The target is ankyrin repeat and SOCS box protein 12-like isoform X3, from Adelges cooleyi.

Target sequence: MLCNYAEQLEDSICGMSSEVEEICAAASSNGHLECLKYLHENGCPWNETTTLNAVSYGHLECLRYAIQNGCPYDTEKVEIALFEMYAEKK

Starting nanobody, numbered sequentially along the chain: QVQLQESGGGLVQAGGSLRLSCAASGSISSEYVLGWYRQAPGKLRELVAAIEDEILTFYADSVKGRFTISRDNAKNTVYLQMNSLKAEDTAVYYCNANPDFPSDEGDYWGQGTQVTVSS

The predicted pose of the binder on its target:
């Protein structure tokens, strides 16, 4: 399950380079940390959508991994989203 | 289990500064989200600031630019530096440690320290 998504998507993107960054973003939005790690370690590019998806869907492990490994992010958007999430825990 | 103890509260004049400390009696891993909440009489408890061990800090709009959260993992301690204090900052301040964010199961809370800002 965890690797099926990433492996199947990686095979399909070898012929379609223009939207490959959406694969990391999708793994991040679904909280699939091991898939996100696999994709990044194998050269799948990422952008601010990967970090935004992680925080927007509440997947802090994916967010932390992405930031720690140089994924770009909008500091203000991420901080606002984290604050709202943490504040709701009261 | 982790037990949290706040210190550093007290009475201060508006415009003044205080530094709150929260010491943990157990190991706090770097993955804990540490935070400060406050509750004024008759109001709901609100988040003031929180920190991950990486570069992620987040603040309530009402304290941005005035308060700074930090942590010292070697001392198992989280701090809140409060500058330019205002009367509306008067509250009991509580330390929180969340070992499993985004889950809120297993949060640890301190007993609180009073901060009173006089005009």
């Amino acid at each position: 399950m965890l690797c099926n998504y990433a492996e199947q998507l990686e095979d399909s993107i070898c012929g379609m380079s223009s939207e490959v960054e959406e694969i990391c973003a999708a793994a991040s939005s679904n909280g699939h940390l091991e898939c996100l790690k696999y994709l990044h370690e194998n050269g799948c590019p990422w952008n601010e959508t990967t970090t935004l998806n992680a925080v927007s869907y509440g997947h802090l492990e994916c967010l932390r991994y992405a930031i720690q490994n140089g994924c770009p992010y909008d500091t203000e958007k991420v901080e606002i989203a984290l604050f709202e999430m943490y504040a709701e825990k009261k | 289990q982790v037990q949290l103890q706040e210190s550093g509260g007290g009475l201060v004049q508006a415009g003044g500064s205080l530094r709150l400390s929260c010491a943990a009696s157990g190991s706090i891993s770097s993955e804990y989200v540490l935070g400060w909440y406050r509750q004024a009489p008759g109001k709901l408890r609100e988040l003031v600031a929180a920190i991950e061990d990486e570069i992620l800090t987040f603040y309530a709009d009402s304290v941005k630019g005035r308060f700074t959260i930090s942590r010292d993992n070697a001392k198992n301690t989280v701090y809140l530096q409060m500058n330019s204090l205002k009367a509306e900052d008067t509250a009991v301040y509580y330390c929180n440690a969340n070992p499993d964010f985004p889950s809120d199961e297993g949060d640890y809370w301190g007993q609180g320290t009073q901060v009173t800002v006089s005009s």

Nothing here is measured in a lab: structures and outcomes alike are computed predictions.

## Mutant 1: G35Y/N96R/F101W

Problem: Is predicted binding enhanced by the nanobody mutations G35Y/N96R/F101W?

Solution: No, it is diminished. Originally, binder G35 sits beside target Y86, which binder N96 hydrogen-bonds to and binder F101 leans against. With all three enlarged, the nanobody cannot be placed reliably. Crowding is a plausible cause, but no single mutation can be blamed.

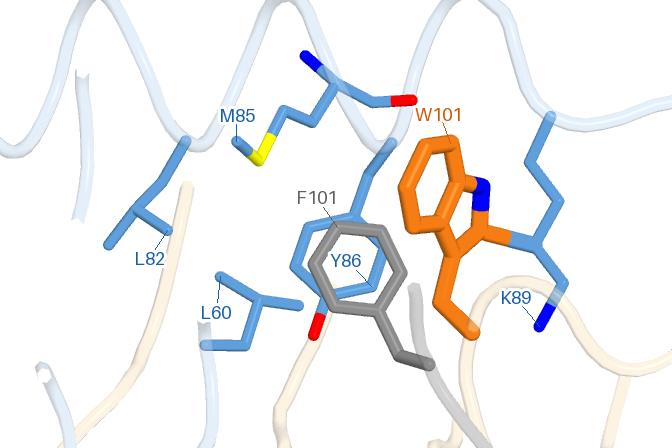
F101W near target L60, M85 and Y86, with the old side chain gray, the new one orange and target residues blue. Each close-up shows one of several predicted models, with close polar atoms joined by dashes; the text follows the consensus of the predictions, so the two can differ.

## Mutant 2: N98W/S103L

Problem: Is N98W/S103L expected to raise or reduce affinity?

Solution: Neither, so we keep the starting design. In CDR3, W98 settles against target Y86 and K89, which the asparagine only grazed, while L103 finds no lasting partner. Binder V33 loses its backbone hydrogen bond to target Y86, possibly offsetting the new packing.

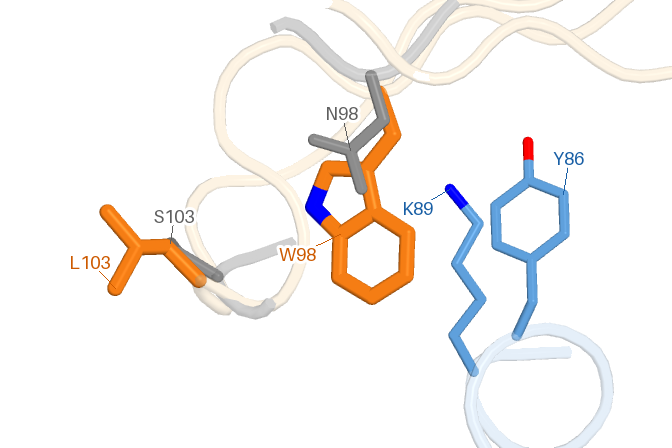
N98W/S103L beside target Y86 and K89.

## Mutant 3: F58A

Problem: What happens to predicted binding if we go with F58A?

Solution: It improves, and this becomes the working design. The CDR2 alanine touches target L82, F83 and Y86, just as the ring did, while binder V33 and N96 lose hydrogen bonds to target Y86. These contacts do not explain the gain.

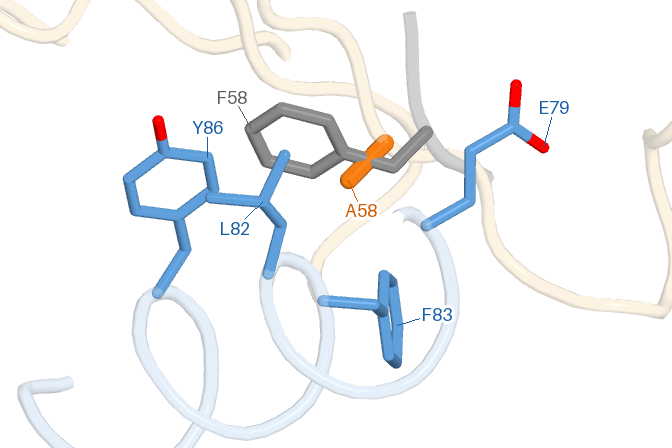
F58A among target E79, L82, F83 and Y86.

## Mutant 4: A58F/N98D/D100Y

Problem: Does A58F/N98D/D100Y outperform the working design in modelled binding?

Solution: Yes, and all three mutations carry forward. The nanobody shifts, and the restored F58 reaches target E79 as well as L82, F83 and Y86. In CDR3, negatively charged D98 forms salt bridges with target K89 and K90. Binder Y100 lies against target L60 and R64 and hydrogen-bonds to the L60 backbone, where the aspartate had no stable contact. Any of the three could contribute.

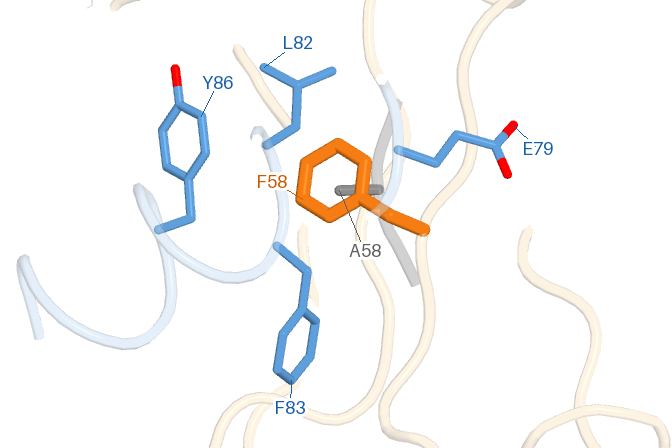
A58F with target E79, L82, F83 and Y86.

## Mutant 5: V33I

Problem: Determine whether predicted binding rises after V33I.

Solution: No, it stays flat, and valine remains. Either side chain at this CDR1 position rests on target Y86, and the extra carbon finds no new partner.

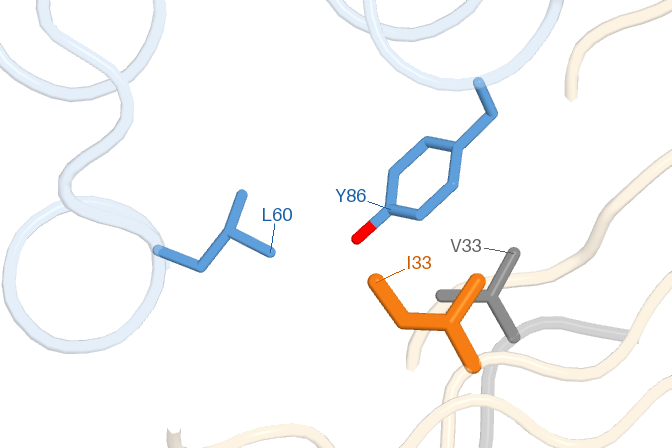
V33I near target L60 and Y86.

## Mutant 6: V33L

Problem: Is computed binding enhanced by V33L?

Solution: No, it is diminished. Leucine still meets target Y86. Binder L56 lets go of target V78, but it does so with V33I too, so the contacts don't explain the drop. Perhaps the site suits side chains that branch next to the backbone, as valine and isoleucine do.

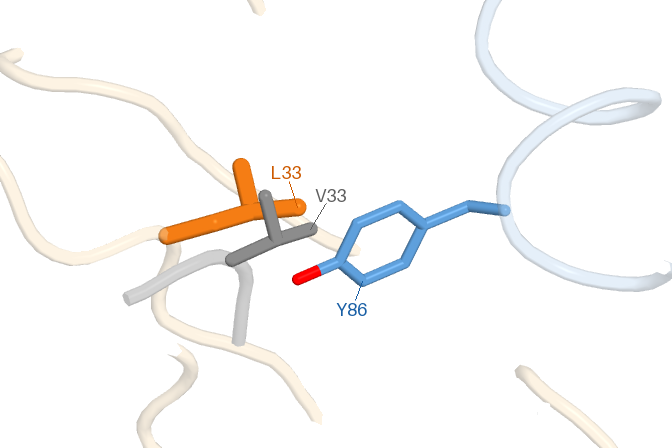
V33L beside target Y86.

## Mutant 7: S30T/D53S/Y100H

Problem: Is S30T/D53S/Y100H expected to be affinity-enhancing or affinity-reducing?

Solution: Neither, and it is set aside. Binder T30 loses a backbone hydrogen bond to target R64, binder S53 stays peripheral, and binder H100 keeps only the packing against target L60. A new salt bridge from binder D107 to target K89 may compensate.

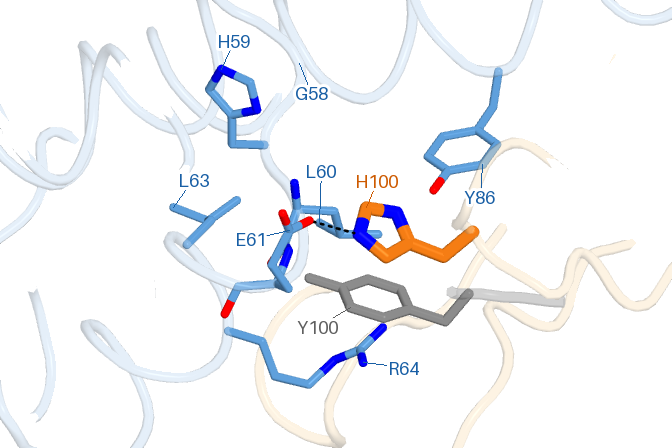
Y100H with nearby target residues, including L60, E61 and R64.

## Mutant 8: E52L/T57S

Problem: What happens to modelled binding with E52L/T57S?

Solution: It improves, and both CDR2 mutations join the working design. Position 52 trades a salt bridge with target R64 for hydrophobic contact with target L63, while position 57 still only brushes target E79. Burying a leucine may repay more than a charge pair that competes with water, though neither mutation is tested alone.

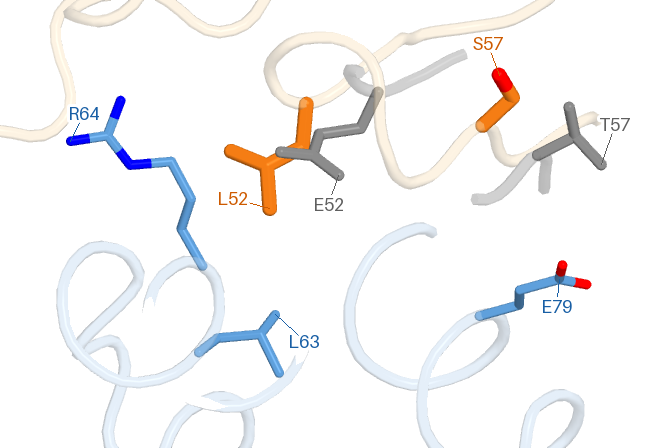
E52L/T57S near target L63, R64 and E79.

## Mutant 9: I55R/Y59Q/Y100L

Problem: Is I55R/Y59Q/Y100L predicted to outperform the working design?

Solution: No, they perform alike, so nothing carries forward. Binder R55 keeps target I67 and Q68, leaves R64 and gains a backbone hydrogen bond to target Y73. Binder Q59 remains marginal. Binder L100 covers target L60, E61 and R64 as tyrosine did, minus a hydrogen bond to R64. Gains and losses may cancel.

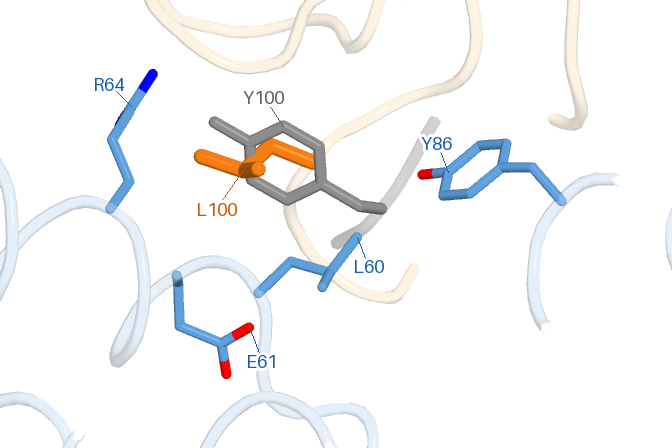
Y100L with target L60, E61, R64 and Y86.

## Mutant 10: F58Y

Problem: Determine whether computed binding rises after F58Y.

Solution: No, it falls sharply. Phenylalanine nestles among target E79, L82, F83 and Y86, but tyrosine retains only F83. The nanobody moves, and its framework residues L47 and A60 come off target F83. The added hydroxyl probably fits poorly in this largely nonpolar patch.

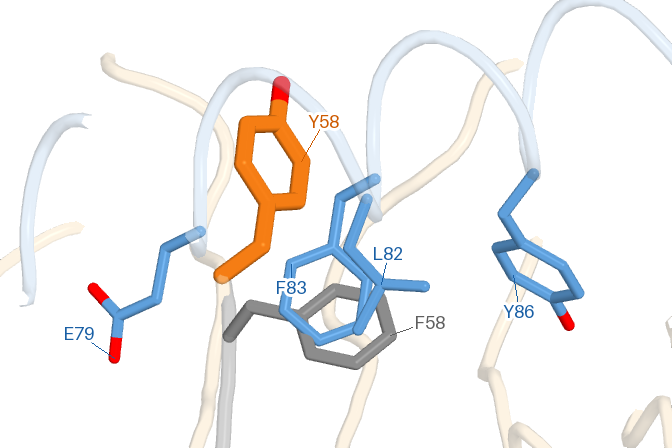
F58Y beside target E79, L82, F83 and Y86.

## Mutant 11: Y100R

Problem: Is predicted binding enhanced by Y100R?

Solution: No, it is essentially unaltered, and tyrosine stays. Arginine gives up the contacts with target L60, E61 and R64, while binder E31 picks up R64. Those tyrosine contacts appear dispensable, however useful they look.

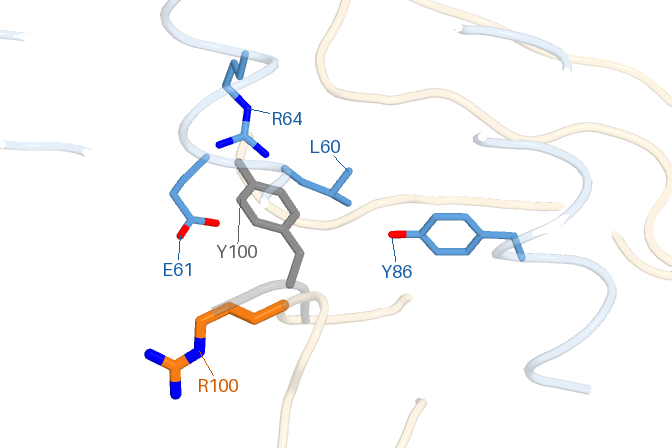
Y100R near target L60, E61, R64 and Y86.

## Mutant 12: V33Y

Problem: Is V33Y expected to raise or reduce affinity?

Solution: It is expected to reduce it. The larger side chain reaches target L60 and L82 in addition to Y86, while binder Y100 loses its hold on L60. As with leucine, the shape may be unsuitable: touching more of the target need not mean fitting it better.

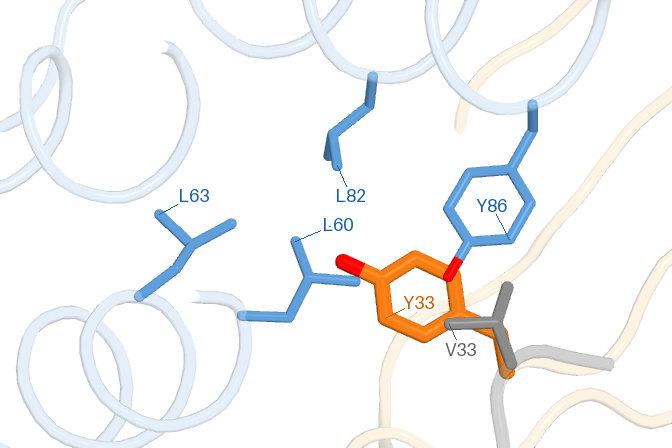
V33Y among target L60, L63, L82 and Y86.

## Mutant 13: F58I/D98T/Y100F

Problem: What happens to predicted binding if we choose F58I/D98T/Y100F?

Solution: It gets weaker. Binder I58 no longer reaches target Y86, neutral T98 cannot form the salt bridge with target K90, and F100 loses the tyrosine's hydrogen bond to target R64. Since position 100 tolerates other replacements, the first two are likelier causes.

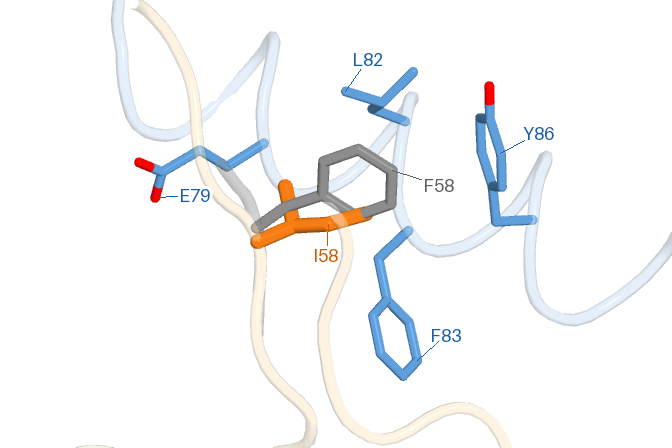
F58I with target E79, L82, F83 and Y86.

## Mutant 14: V33F/F58W/F101K

Problem: Does V33F/F58W/F101K beat the working design in computed binding?

Solution: No, they perform alike, and it is not kept. Binder F33 adds contact with target L60, binder W58 holds target E79, L82 and F83 but loses Y86, and binder K101 only skims target E61. Given the drop with V33Y, tolerance of a ring at 33 is surprising; the missing hydroxyl or the accompanying mutations could matter.

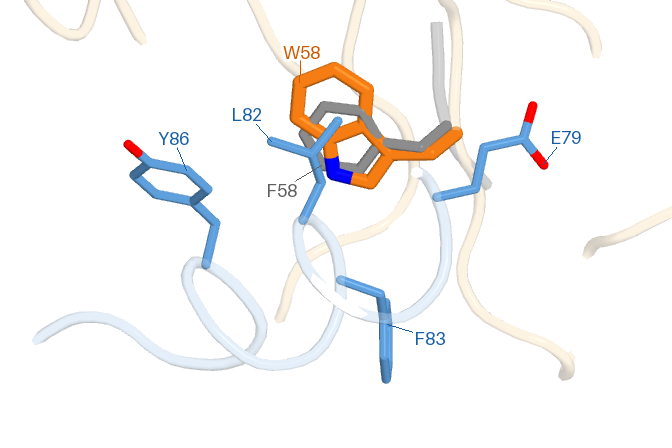
F58W near target E79, L82, F83 and Y86.

## Mutant 15: Y100E

Problem: Determine whether modelled binding rises after Y100E.

Solution: No, it stays flat, so we retain tyrosine. Glutamate still touches target L60 and forms a salt bridge with target R64. With both charges tolerated, binder position 100 seems to demand little.

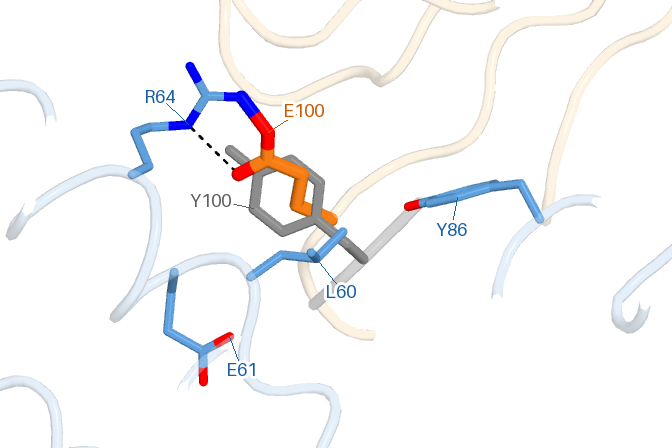
Y100E beside target L60, E61, R64 and Y86.

## Mutant 16: F58D

Problem: Is predicted binding enhanced by F58D?

Solution: No, it is greatly diminished. Aspartate loses target L82 and Y86, and binder Y37 loses its hydrogen bond to the Y86 backbone. Placing a negative charge in a greasy patch beside target E79 is probably costly. Small size alone is an unlikely explanation, since alanine helped earlier.

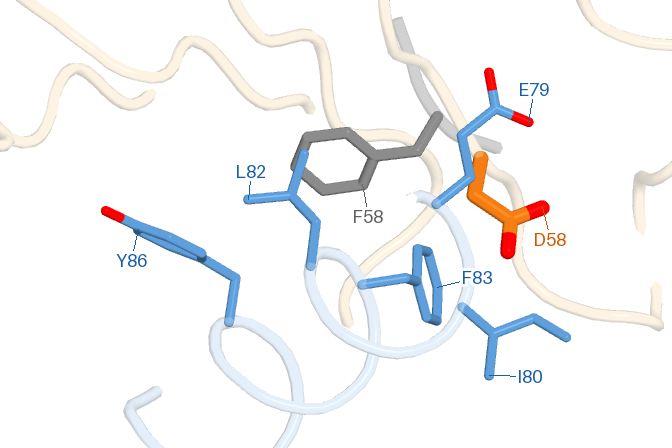
F58D among target E79, I80, L82, F83 and Y86.

## Mutant 17: E31I/D53W/L56I

Problem: Is E31I/D53W/L56I expected to be affinity-enhancing or affinity-reducing?

Solution: It is expected to be enhancing, and becomes the working design. In CDR2, W53 exchanges polar bonds to target R64 and Q68 for packing across L60 and R64, while binder I56 firms up a faint contact with target L82. Binder I31 has no consistent partner, but neighboring Y32 gains a hydrogen bond to target E61. Better hydrophobic coverage may explain the gain, though the credit cannot be divided.

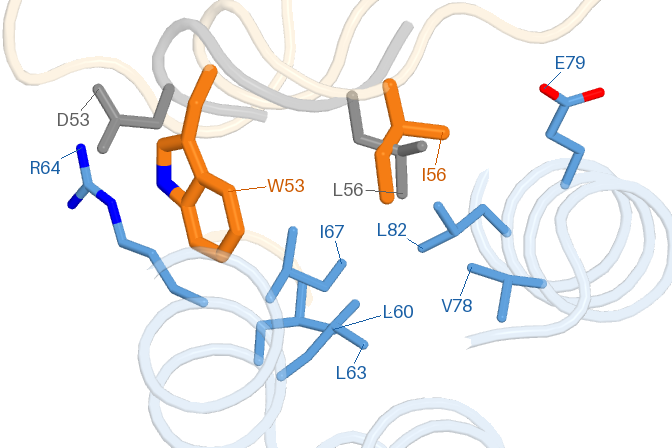
D53W/L56I with target residues including L60, R64 and L82.

## Mutant 18: F58A/F101T

Problem: What happens to computed binding with F58A/F101T?

Solution: It gets much weaker. Binder A58 loses target L82 and Y86. Binder F101, which by now lies against target L60, M85, Y86 and K89, gives way to a threonine that holds none of them. F58A helped in the starting design, so the damage may come from F101T, the changed surroundings, or removing two rings from target Y86 at once.

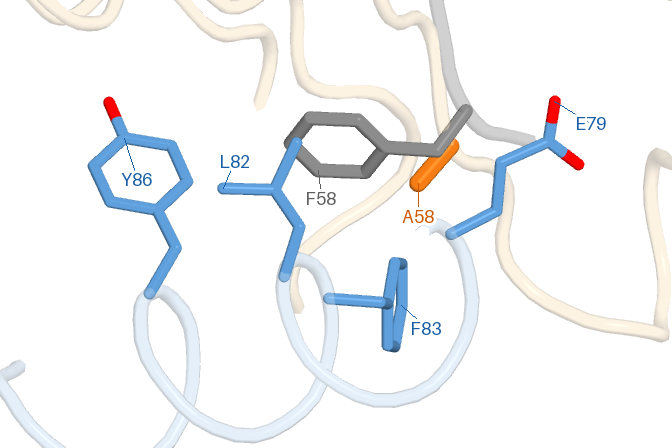
F58A beside target E79, L82, F83 and Y86.

## Mutant 19: Y59M

Problem: Is Y59M predicted to outperform the working design?

Solution: No, they perform alike, and tyrosine stays. Both side chains make only glancing contact with target F83, suggesting that this CDR2 position contributes little.

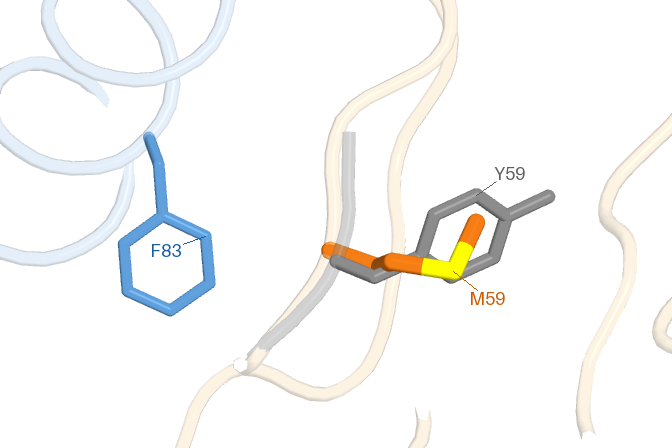
Y59M near target F83.

## What this target wants

The best design is mutant 17, which carries E31I/E52L/D53W/L56I/T57S/N98D/D100Y relative to the start. It is predicted to bind far better, with a confidently modelled interface.

Final sequence: QVQLQESGGGLVQAGGSLRLSCAASGSISSIYVLGWYRQAPGKLRELVAAILWEIISFYADSVKGRFTISRDNAKNTVYLQMNSLKAEDTAVYYCNADPYFPSDEGDYWGQGTQVTVSS

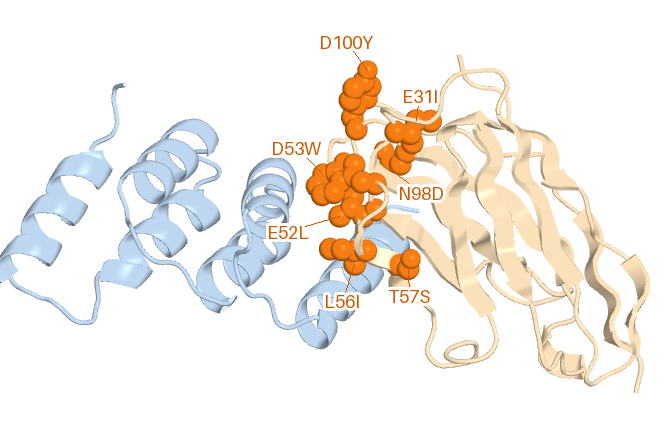
The whole final complex, with the target pale blue, the binder pale orange and side chains that differ from the start as orange spheres.

The predictions favor a hydrophobic cradle around target L82, F83 and Y86, built from binder V33, Y37, L47, A50, F58 and F101, with binder Y37 and N96 adding hydrogen bonds to Y86. Position 33 does well with valine or isoleucine. Position 58 prefers a nonpolar side chain, with phenylalanine the safest choice in the later designs.

Alongside that core, the favored designs put hydrophobic CDR2 residues (L52, W53 and I56) over target L60, R64 and L82, and acidic CDR3 residues (D98, D104 and D107) against target K89 and K90. The mutations behind these features arrive in groups, so their individual worth is uncertain. Binder positions 59 and 100 appear permissive.

The predictions argue against tyrosine or aspartate at binder position 58, leucine or tyrosine at 33, enlarging 35, 96 and 101 together, and stripping the rings from both 58 and 101.